Side-chain changes in a minibinder against Cladocera EOG090X0F3A

The target is EOG090X0F3A from Cladocera, or possibly one domain of it: MSSRIVLFESTAQELEKQELEGASGLVLADLHCQLLSIYLCHFDLCSAKFLWKRIPNEEKATVPLLGQIWEIGQKLWLKEHNTVFRLLKNTNWPPNIDAYMSCLEENYRQKSLQLIGKAYLSITTATFTELVGYVDQPKEAEQLLEKLQKEQGWTCDASSQLITPKKPVAQNVPLVRNEEQLQSLTQFVSFLEN

The starting binder is an 86-residue helical miniprotein: SSSSGEDRMERKRRILLLIRQIMMKELPDDRELEEELELVDALIDKAEETGSEVLLEEAQRMLEQILEKYREKHPDIALLMKLVKQ

In silico complex, binder last:
Amino acid sequence: MSSRIVLFESTAQELEKQELEGASGLVLADLHCQLLSIYLCHFDLCSAKFLWKRIPNEEKATVPLLGQIWEIGQKLWLKEHNTVFRLLKNTNWPPNIDAYMSCLEENYRQKSLQLIGKAYLSITTATFTELVGYVDQPKEAEQLLEKLQKEQGWTCDASSQLITPKKPVAQNVPLVRNEEQLQSLTQFVSFLEN
Amino acid sequence: SSSSGEDRMERKRRILLLIRQIMMKELPDDRELEEELELVDALIDKAEETGSEVLLEEAQRMLEQILEKYREKHPDIALLMKLVKQ
């Protein structure tokens, strides 16, 4: 099954139609904030880059929310996963943008989980917590791990603090150093910033 | 309120860039289209640099010709043809 995010796709198409039909002023600025957020939520770098190119420079200068959204995209490019998650959680987004940012956060977390499940034979609780963006939220990390154990068959050895992900297919995955697996995730994030 | 020629040019530039973005989303593997759209991009950039309404109108005409060439290849192109002429 393709990992495709279908939420807000029809919303993005409607917003694109409204822009084509001549939206202007504050309506256009709000439309651009929403479109940019949806494109980032889908990791659609091509559309995000063309949107950023077509937004008038005056609008970029007078609408701080656009810069805040674009900064999230740029931070995805950085190799600091906790910075991305912290900004998403702690920024006071307007209500119509907050839903998109919650979607982006969850989608980014799910990609991290997919990488962990495919690439790790075992992972420490500390490294897991960092990769899923719950460093300062131990209760949320525990709830996520409990959900993974119940629903996806992951196991956790409390005495060693090691998590064993459940692989979707039986296969021999070569043992790799944790820094190489983190570099693969970082390369994906760096791709999103371009 | 009435718009100036600068506001009209800014709106036209934005719409042309959006239409070309939609075309590449519909035909993502068409290298000939991508190369032609890059020429449209260059005209739009030059029009912005110089403030030339004539260059922007030429970019529109080039995009219209590209859309016409692709009209029969994809049904969604006919919708874009209607929108670029508005």

The site on the target combines acidic residues (Glu16, Glu19, Asp44), basic residues (Lys53, Arg54), hydroxyl groups (Tyr39, Ser47) and nonpolar surface (Leu20, Cys46, Phe50). The binder lays its first helix across this site, with further contacts from its second and fourth helices. All structures and binding effects described here are computed predictions, not experimental observations. Each variant is compared with the parent sequence, meaning the best design up to that point.

1. L18F + I22K, both in the binder's first helix, is expected to help. Leu18 lay against target Glu19, Leu20 and Arg54; the larger Phe18 keeps Leu20 and Arg54 and touches Glu16 in place of Glu19. Position 22 trades a nonpolar contact with target Leu20 for a salt bridge to Glu16. Binder Lys25 switches from Glu16 to target Asp44, and binder Met24 meets target Cys46. Broader packing and better charge pairing are both plausible causes, but neither mutation can be credited alone. Both enter the parent sequence.

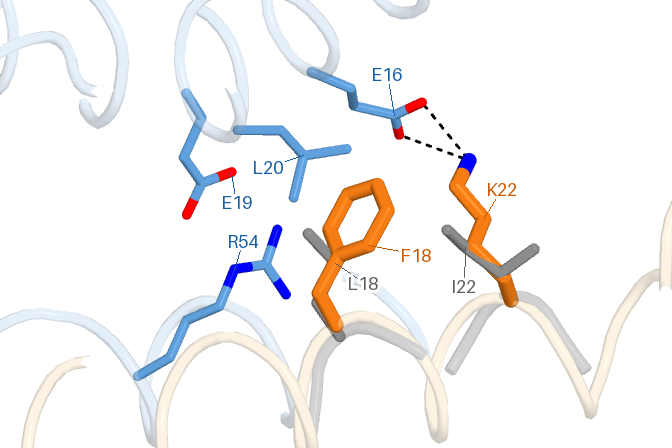
L18F + I22K near target Glu16, Glu19, Leu20 and Arg54, with old side chains in gray, new ones in orange and target residues in blue. Each close-up shows one of several predicted models, with close polar atoms joined by dashes; a bond that most other predictions lack is treated as absent in the text.

2. R14W gives a far poorer predicted binder. In the parent sequence, Arg14 of the first helix rests against target Arg54. The variant has no reliable bound arrangement, so its contacts cannot be described. A rigid indole may not fit where a flexible, charged chain did.

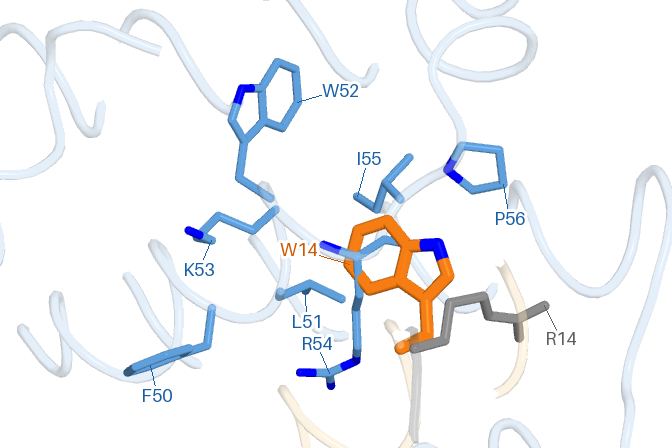
R14W laid onto the parent's pose, beside target residues Phe50 through Pro56.

3. With L39K, the modelled interaction gets stronger. Position 39 is in the binder's second helix, and neither leucine nor lysine keeps in contact with the target. The binder shifts, and its Leu83 leaves target Leu20. These contacts do not explain the gain, which may be indirect. Lys39 is carried forward.

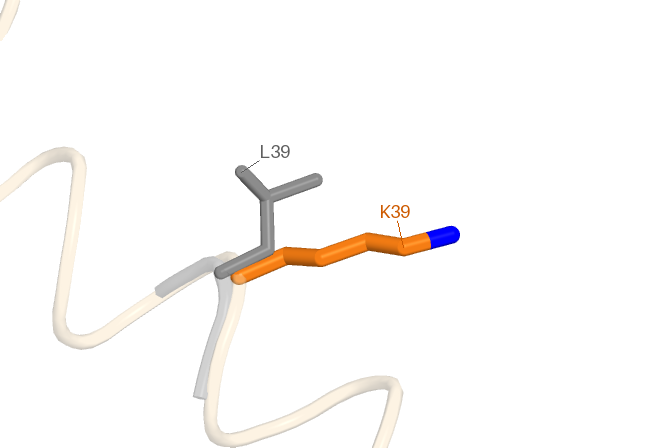
L39K, with the old binder laid onto the new pose and no target residue near enough to draw.

4. K22M is predicted to be tolerated, with no clear gain or loss. Binder Lys22 formed a salt bridge with target Glu16, which methionine only grazes. Binder Lys25 leaves target Asp44 and pairs with Glu16, so a lysine one helical turn away may be compensating. The parent sequence keeps Lys22.

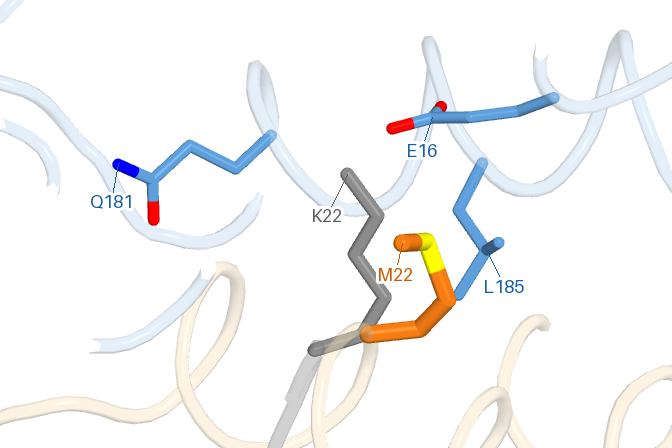
K22M with target Glu16, Gln181 and Leu185.

5. R8E + Q21E, in the first helix, is expected to hurt badly. Position 8 has no lasting target contact in either form. Binder Gln21 hydrogen-bonded to target Tyr39, Ser47 and Arg54; Glu21 stays against Phe50 and forms a salt bridge with Arg54, but loses that network. The binder also shifts, taking its Leu17 and Arg20 off Phe50 while its Arg14 finds new partners. Glutamate cannot donate hydrogen bonds as glutamine does, which may matter, although the charge reversal at position 8 could contribute too.

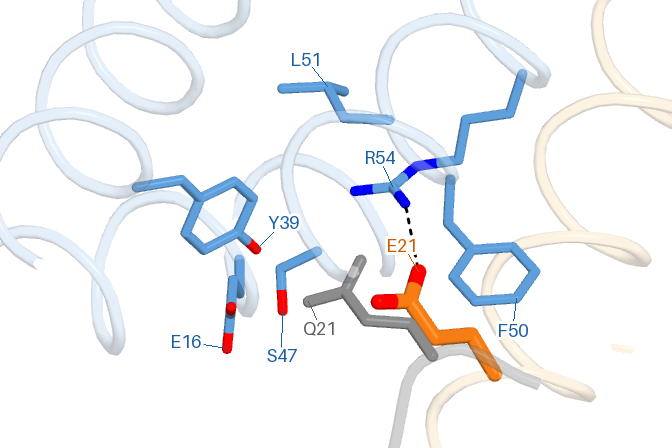
Q21E among target Tyr39, Ser47, Phe50 and Arg54.

6. K82N leaves predicted binding about the same. Lys82, in the binder's fourth helix, paired with target Glu193, whereas the short, neutral asparagine finds no regular partner. Binder Leu83 returns to target Leu20. Either the salt bridge is worth little or the regained contact offsets it. The mutation is not kept.

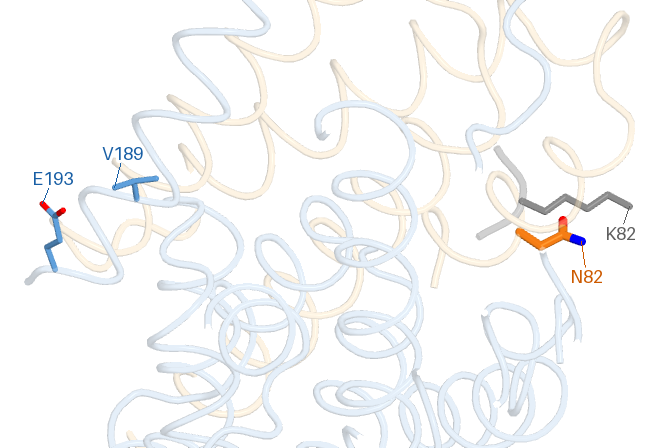
K82N with target Val189 and Glu193.

7. F18D + E48L is predicted to be severely damaging. Binder Phe18 lay against target Glu16, Leu20 and Arg54, while Glu48 in the second helix only brushed target Asn57. The variant cannot be placed on the target with confidence. Aspartate removes a broad nonpolar face and would bring negative charge near Glu16, making F18D the likelier cause, though the pair does not isolate it.

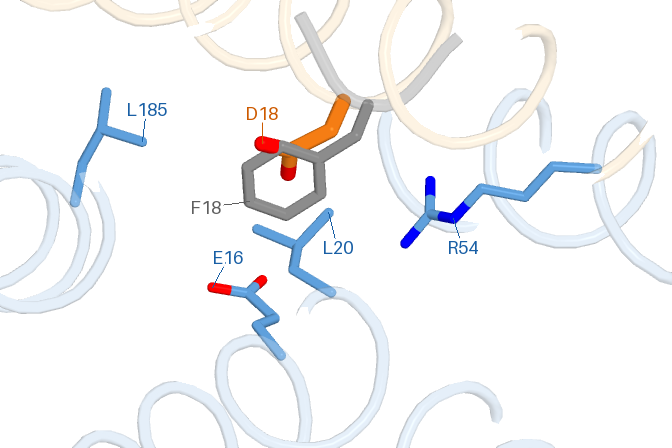
F18D laid onto the parent's pose, with target Glu16, Leu20, Arg54 and Leu185.

8. For K22F + E48V, the modelled interaction gets much weaker. Neither new side chain stays in touch with the target, so the bridge from binder position 22 to target Glu16 disappears. Binder Leu17 also leaves target Phe50, although binder Asp41 gains a salt bridge to target Lys53. Unlike in K22M, binder Lys25 does not take over Glu16. That may contribute, as may valine's poor helix-forming tendency at position 48.

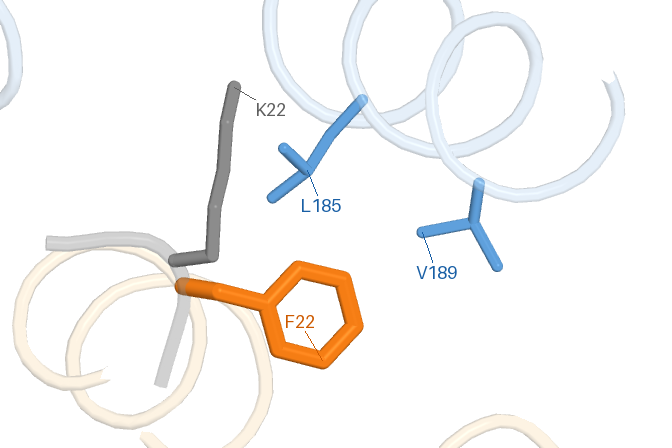
K22F, with the old binder laid onto the new pose, near target Leu185 and Val189.

9. R14W, now in a parent sequence containing Lys39, is again expected to hurt greatly. Binder Arg14 still lies along target Arg54 in the parent, and tryptophan again leaves the bound arrangement uncertain. The same result in both backgrounds suggests that the problem lies with the substitution itself.

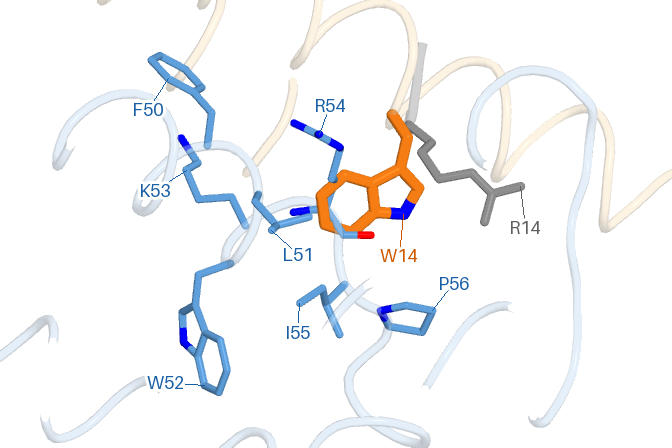
R14W laid onto the parent's pose, with target residues including Phe50, Lys53 and Arg54.

10. D45E makes no appreciable difference to predicted binding. Asp45, in the binder's second helix, formed a salt bridge with target Lys53. Glutamate has the same charge but is one methylene longer and does not hold the pairing, and binder Leu17 loses target Phe50. Neither contact appears essential in this background. Asp45 stays.

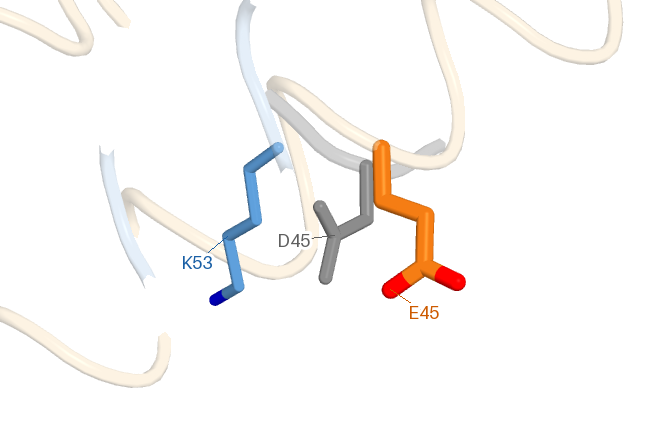
D45E beside target Lys53.

11. L83R is neither a better nor a poorer predicted binder. Leu83, in the fourth helix, only skimmed target Phe188 and Leu192. In a shifted pose, Arg83 lies against target Leu20 and hydrogen-bonds to its backbone. The cost of immobilizing a long, well-hydrated side chain may cancel what these contacts offer. Leu83 is retained.

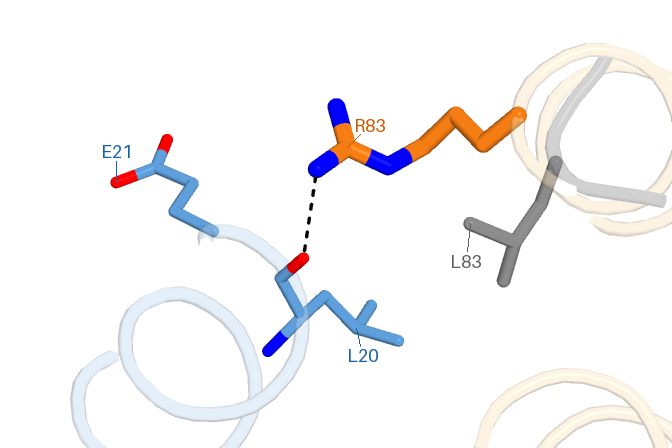
L83R, with the old binder laid onto the new pose, near target Leu20 and Glu21.

12. R11V + K22Y makes the modelled interaction far weaker. These first-helix residues both had polar roles: Arg11 hydrogen-bonded to the backbone of target Leu20, and Lys22 paired with target Glu16. No dependable pose emerges for the variant. Valine's side chain cannot donate a hydrogen bond, and tyrosine lacks a positive charge. Both variants with an aromatic residue at position 22 fare badly, but each has a second mutation that could be responsible.

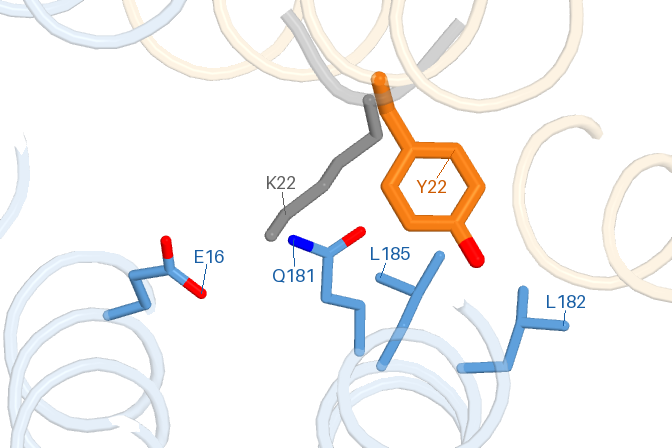
K22Y laid onto the parent's pose, with target Glu16, Gln181, Leu182 and Leu185.

13. R20I is predicted to be advantageous. This first-helix position touches target Phe50 both before and after, but isoleucine offers the ring a compact, wholly nonpolar surface. The binder also shifts, so that its Asp41 pairs with target Lys53 and its Leu83 regains target Leu20. The benefit may come from the hydrophobic match, the repositioning or both. Ile20 joins the parent sequence.

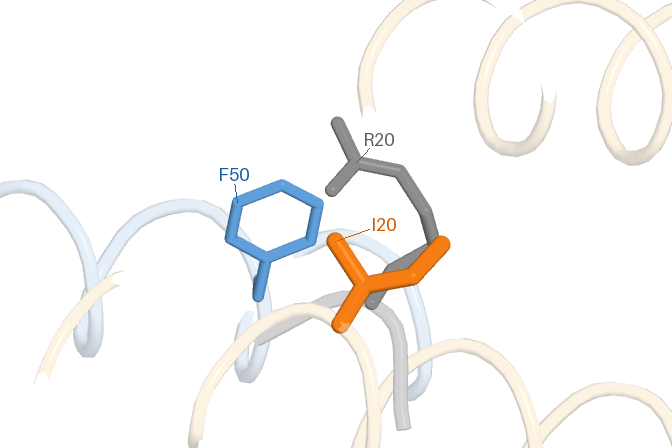
R20I beside target Phe50.

14. D41G yields a poorer predicted binder. From the second helix, Asp41 touched target Phe50 and formed a salt bridge with Lys53. Glycine does neither, the pose moves, and binder Leu17 loses Phe50; new contacts between binder Arg14 and target Glu19 do not make up the difference. The missing side chain is a likely cause, and glycine may also loosen the helix.

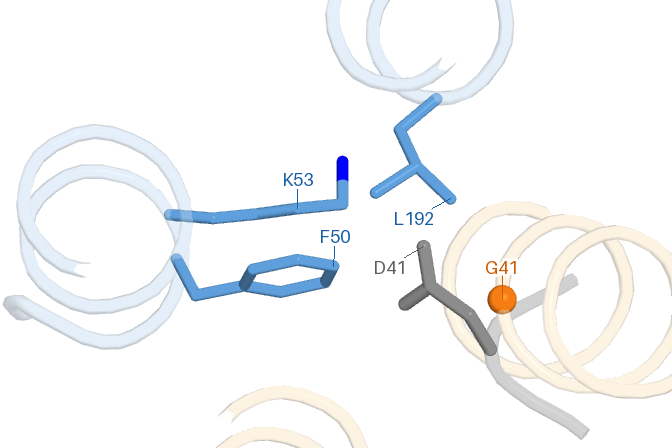
D41G with target Phe50, Lys53 and Leu192.

15. Q21W + D29Q is expected to hurt a great deal. Binder Trp21 spreads over target Glu16, Tyr39, Ser47 and Phe50 and hydrogen-bonds to Ser47, but lacks glutamine's bonds to Tyr39 and Arg54. The binder shifts, separating its Lys22 from target Glu16 and its Met24 from target Cys46. In a binder loop, D29Q removes a negative charge near target Glu180, which should ease repulsion. The bulky tryptophan is therefore the more probable cause, though it is not tested alone.

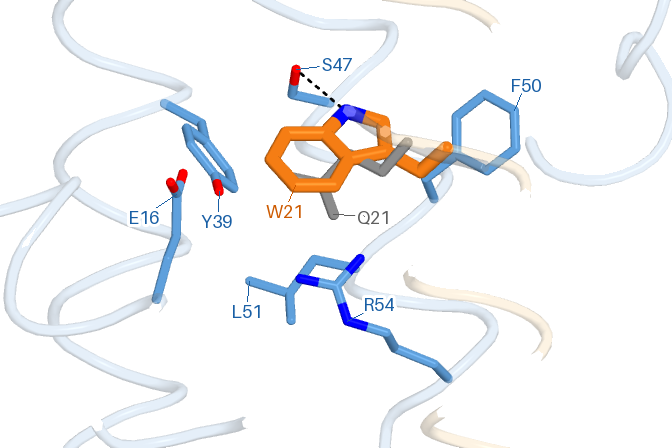
Q21W among target Glu16, Tyr39, Ser47, Phe50 and Arg54.

16. With Q21I, the modelled interaction gets weaker. Isoleucine sits against target Cys46, Ser47 and Phe50 but cannot make glutamine's hydrogen bonds to Tyr39 and Arg54. Binder Phe18 also loses target Arg54, and binder Met24 loses Cys46. This single mutation suggests that nonpolar contact cannot replace the amide's polar bonds.

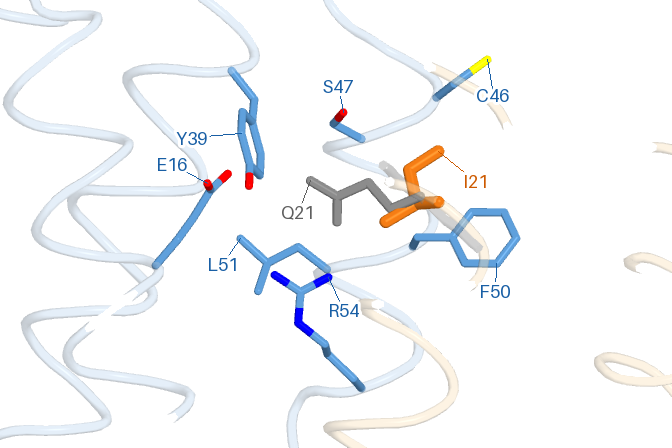
Q21I with target Tyr39, Cys46, Ser47, Phe50 and Arg54.

17. Q21L is predicted to be very damaging. Leucine touches the same target residues as isoleucine, with the same losses at binder positions 18, 21 and 24. A new hydrogen bond from binder Lys25 to target Ser47 does not rescue it. The contacts do not explain why leucine fares worse than isoleucine, but every replacement of Gln21 gives up the hydrogen bond to target Tyr39.

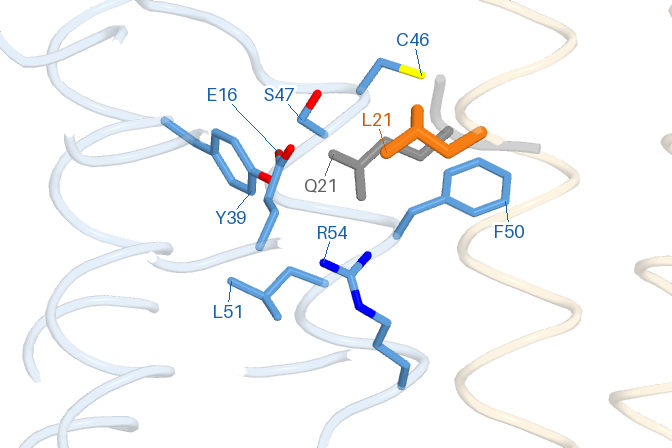
Q21L with target Tyr39, Cys46, Ser47, Phe50 and Arg54.

The best design overall carries L18F + R20I + I22K + L39K. It is a far better predicted binder than the start, and its interface is modelled with confidence.

Its sequence is: SSSSGEDRMERKRRILLFIIQKMMKELPDDRELEEELEKVDALIDKAEETGSEVLLEEAQRMLEQILEKYREKHPDIALLMKLVKQ

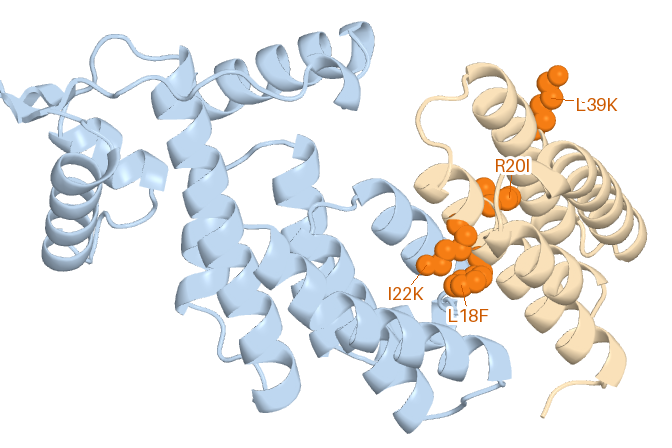
The whole final complex, with the target in pale blue, the binder in pale orange and side chains that differ from the start as orange spheres.

Against this target, the predictions favor a first helix with a polar center and nonpolar neighbors. The clearest preference is for glutamine at binder position 21, hydrogen-bonding to target Tyr39 and Arg54. Around it, an aromatic ring at position 18 covers target Leu20 and Arg54, while the binder's nonpolar Leu17, Ile20 and Met24 gather on target Phe50.

Further out, the favored design matches charges: binder Lys22 and Lys25 face target Glu16 and Asp44, and binder Asp41 and Asp45 face target Lys53. It also keeps arginines at positions 11, 13 and 14, and has lysine at 39 despite the lack of a direct contact there. Some latitude remains, since Met22, Glu45, Asn82 and Arg83 are each predicted to be tolerated in the binder.

The predictions argue against tryptophan at binder position 14, leucine or isoleucine at 21, and glycine at 41. On the less certain evidence of paired mutations, they also disfavor acidic residues at 18 or 21 and large aromatic residues at 21 or 22.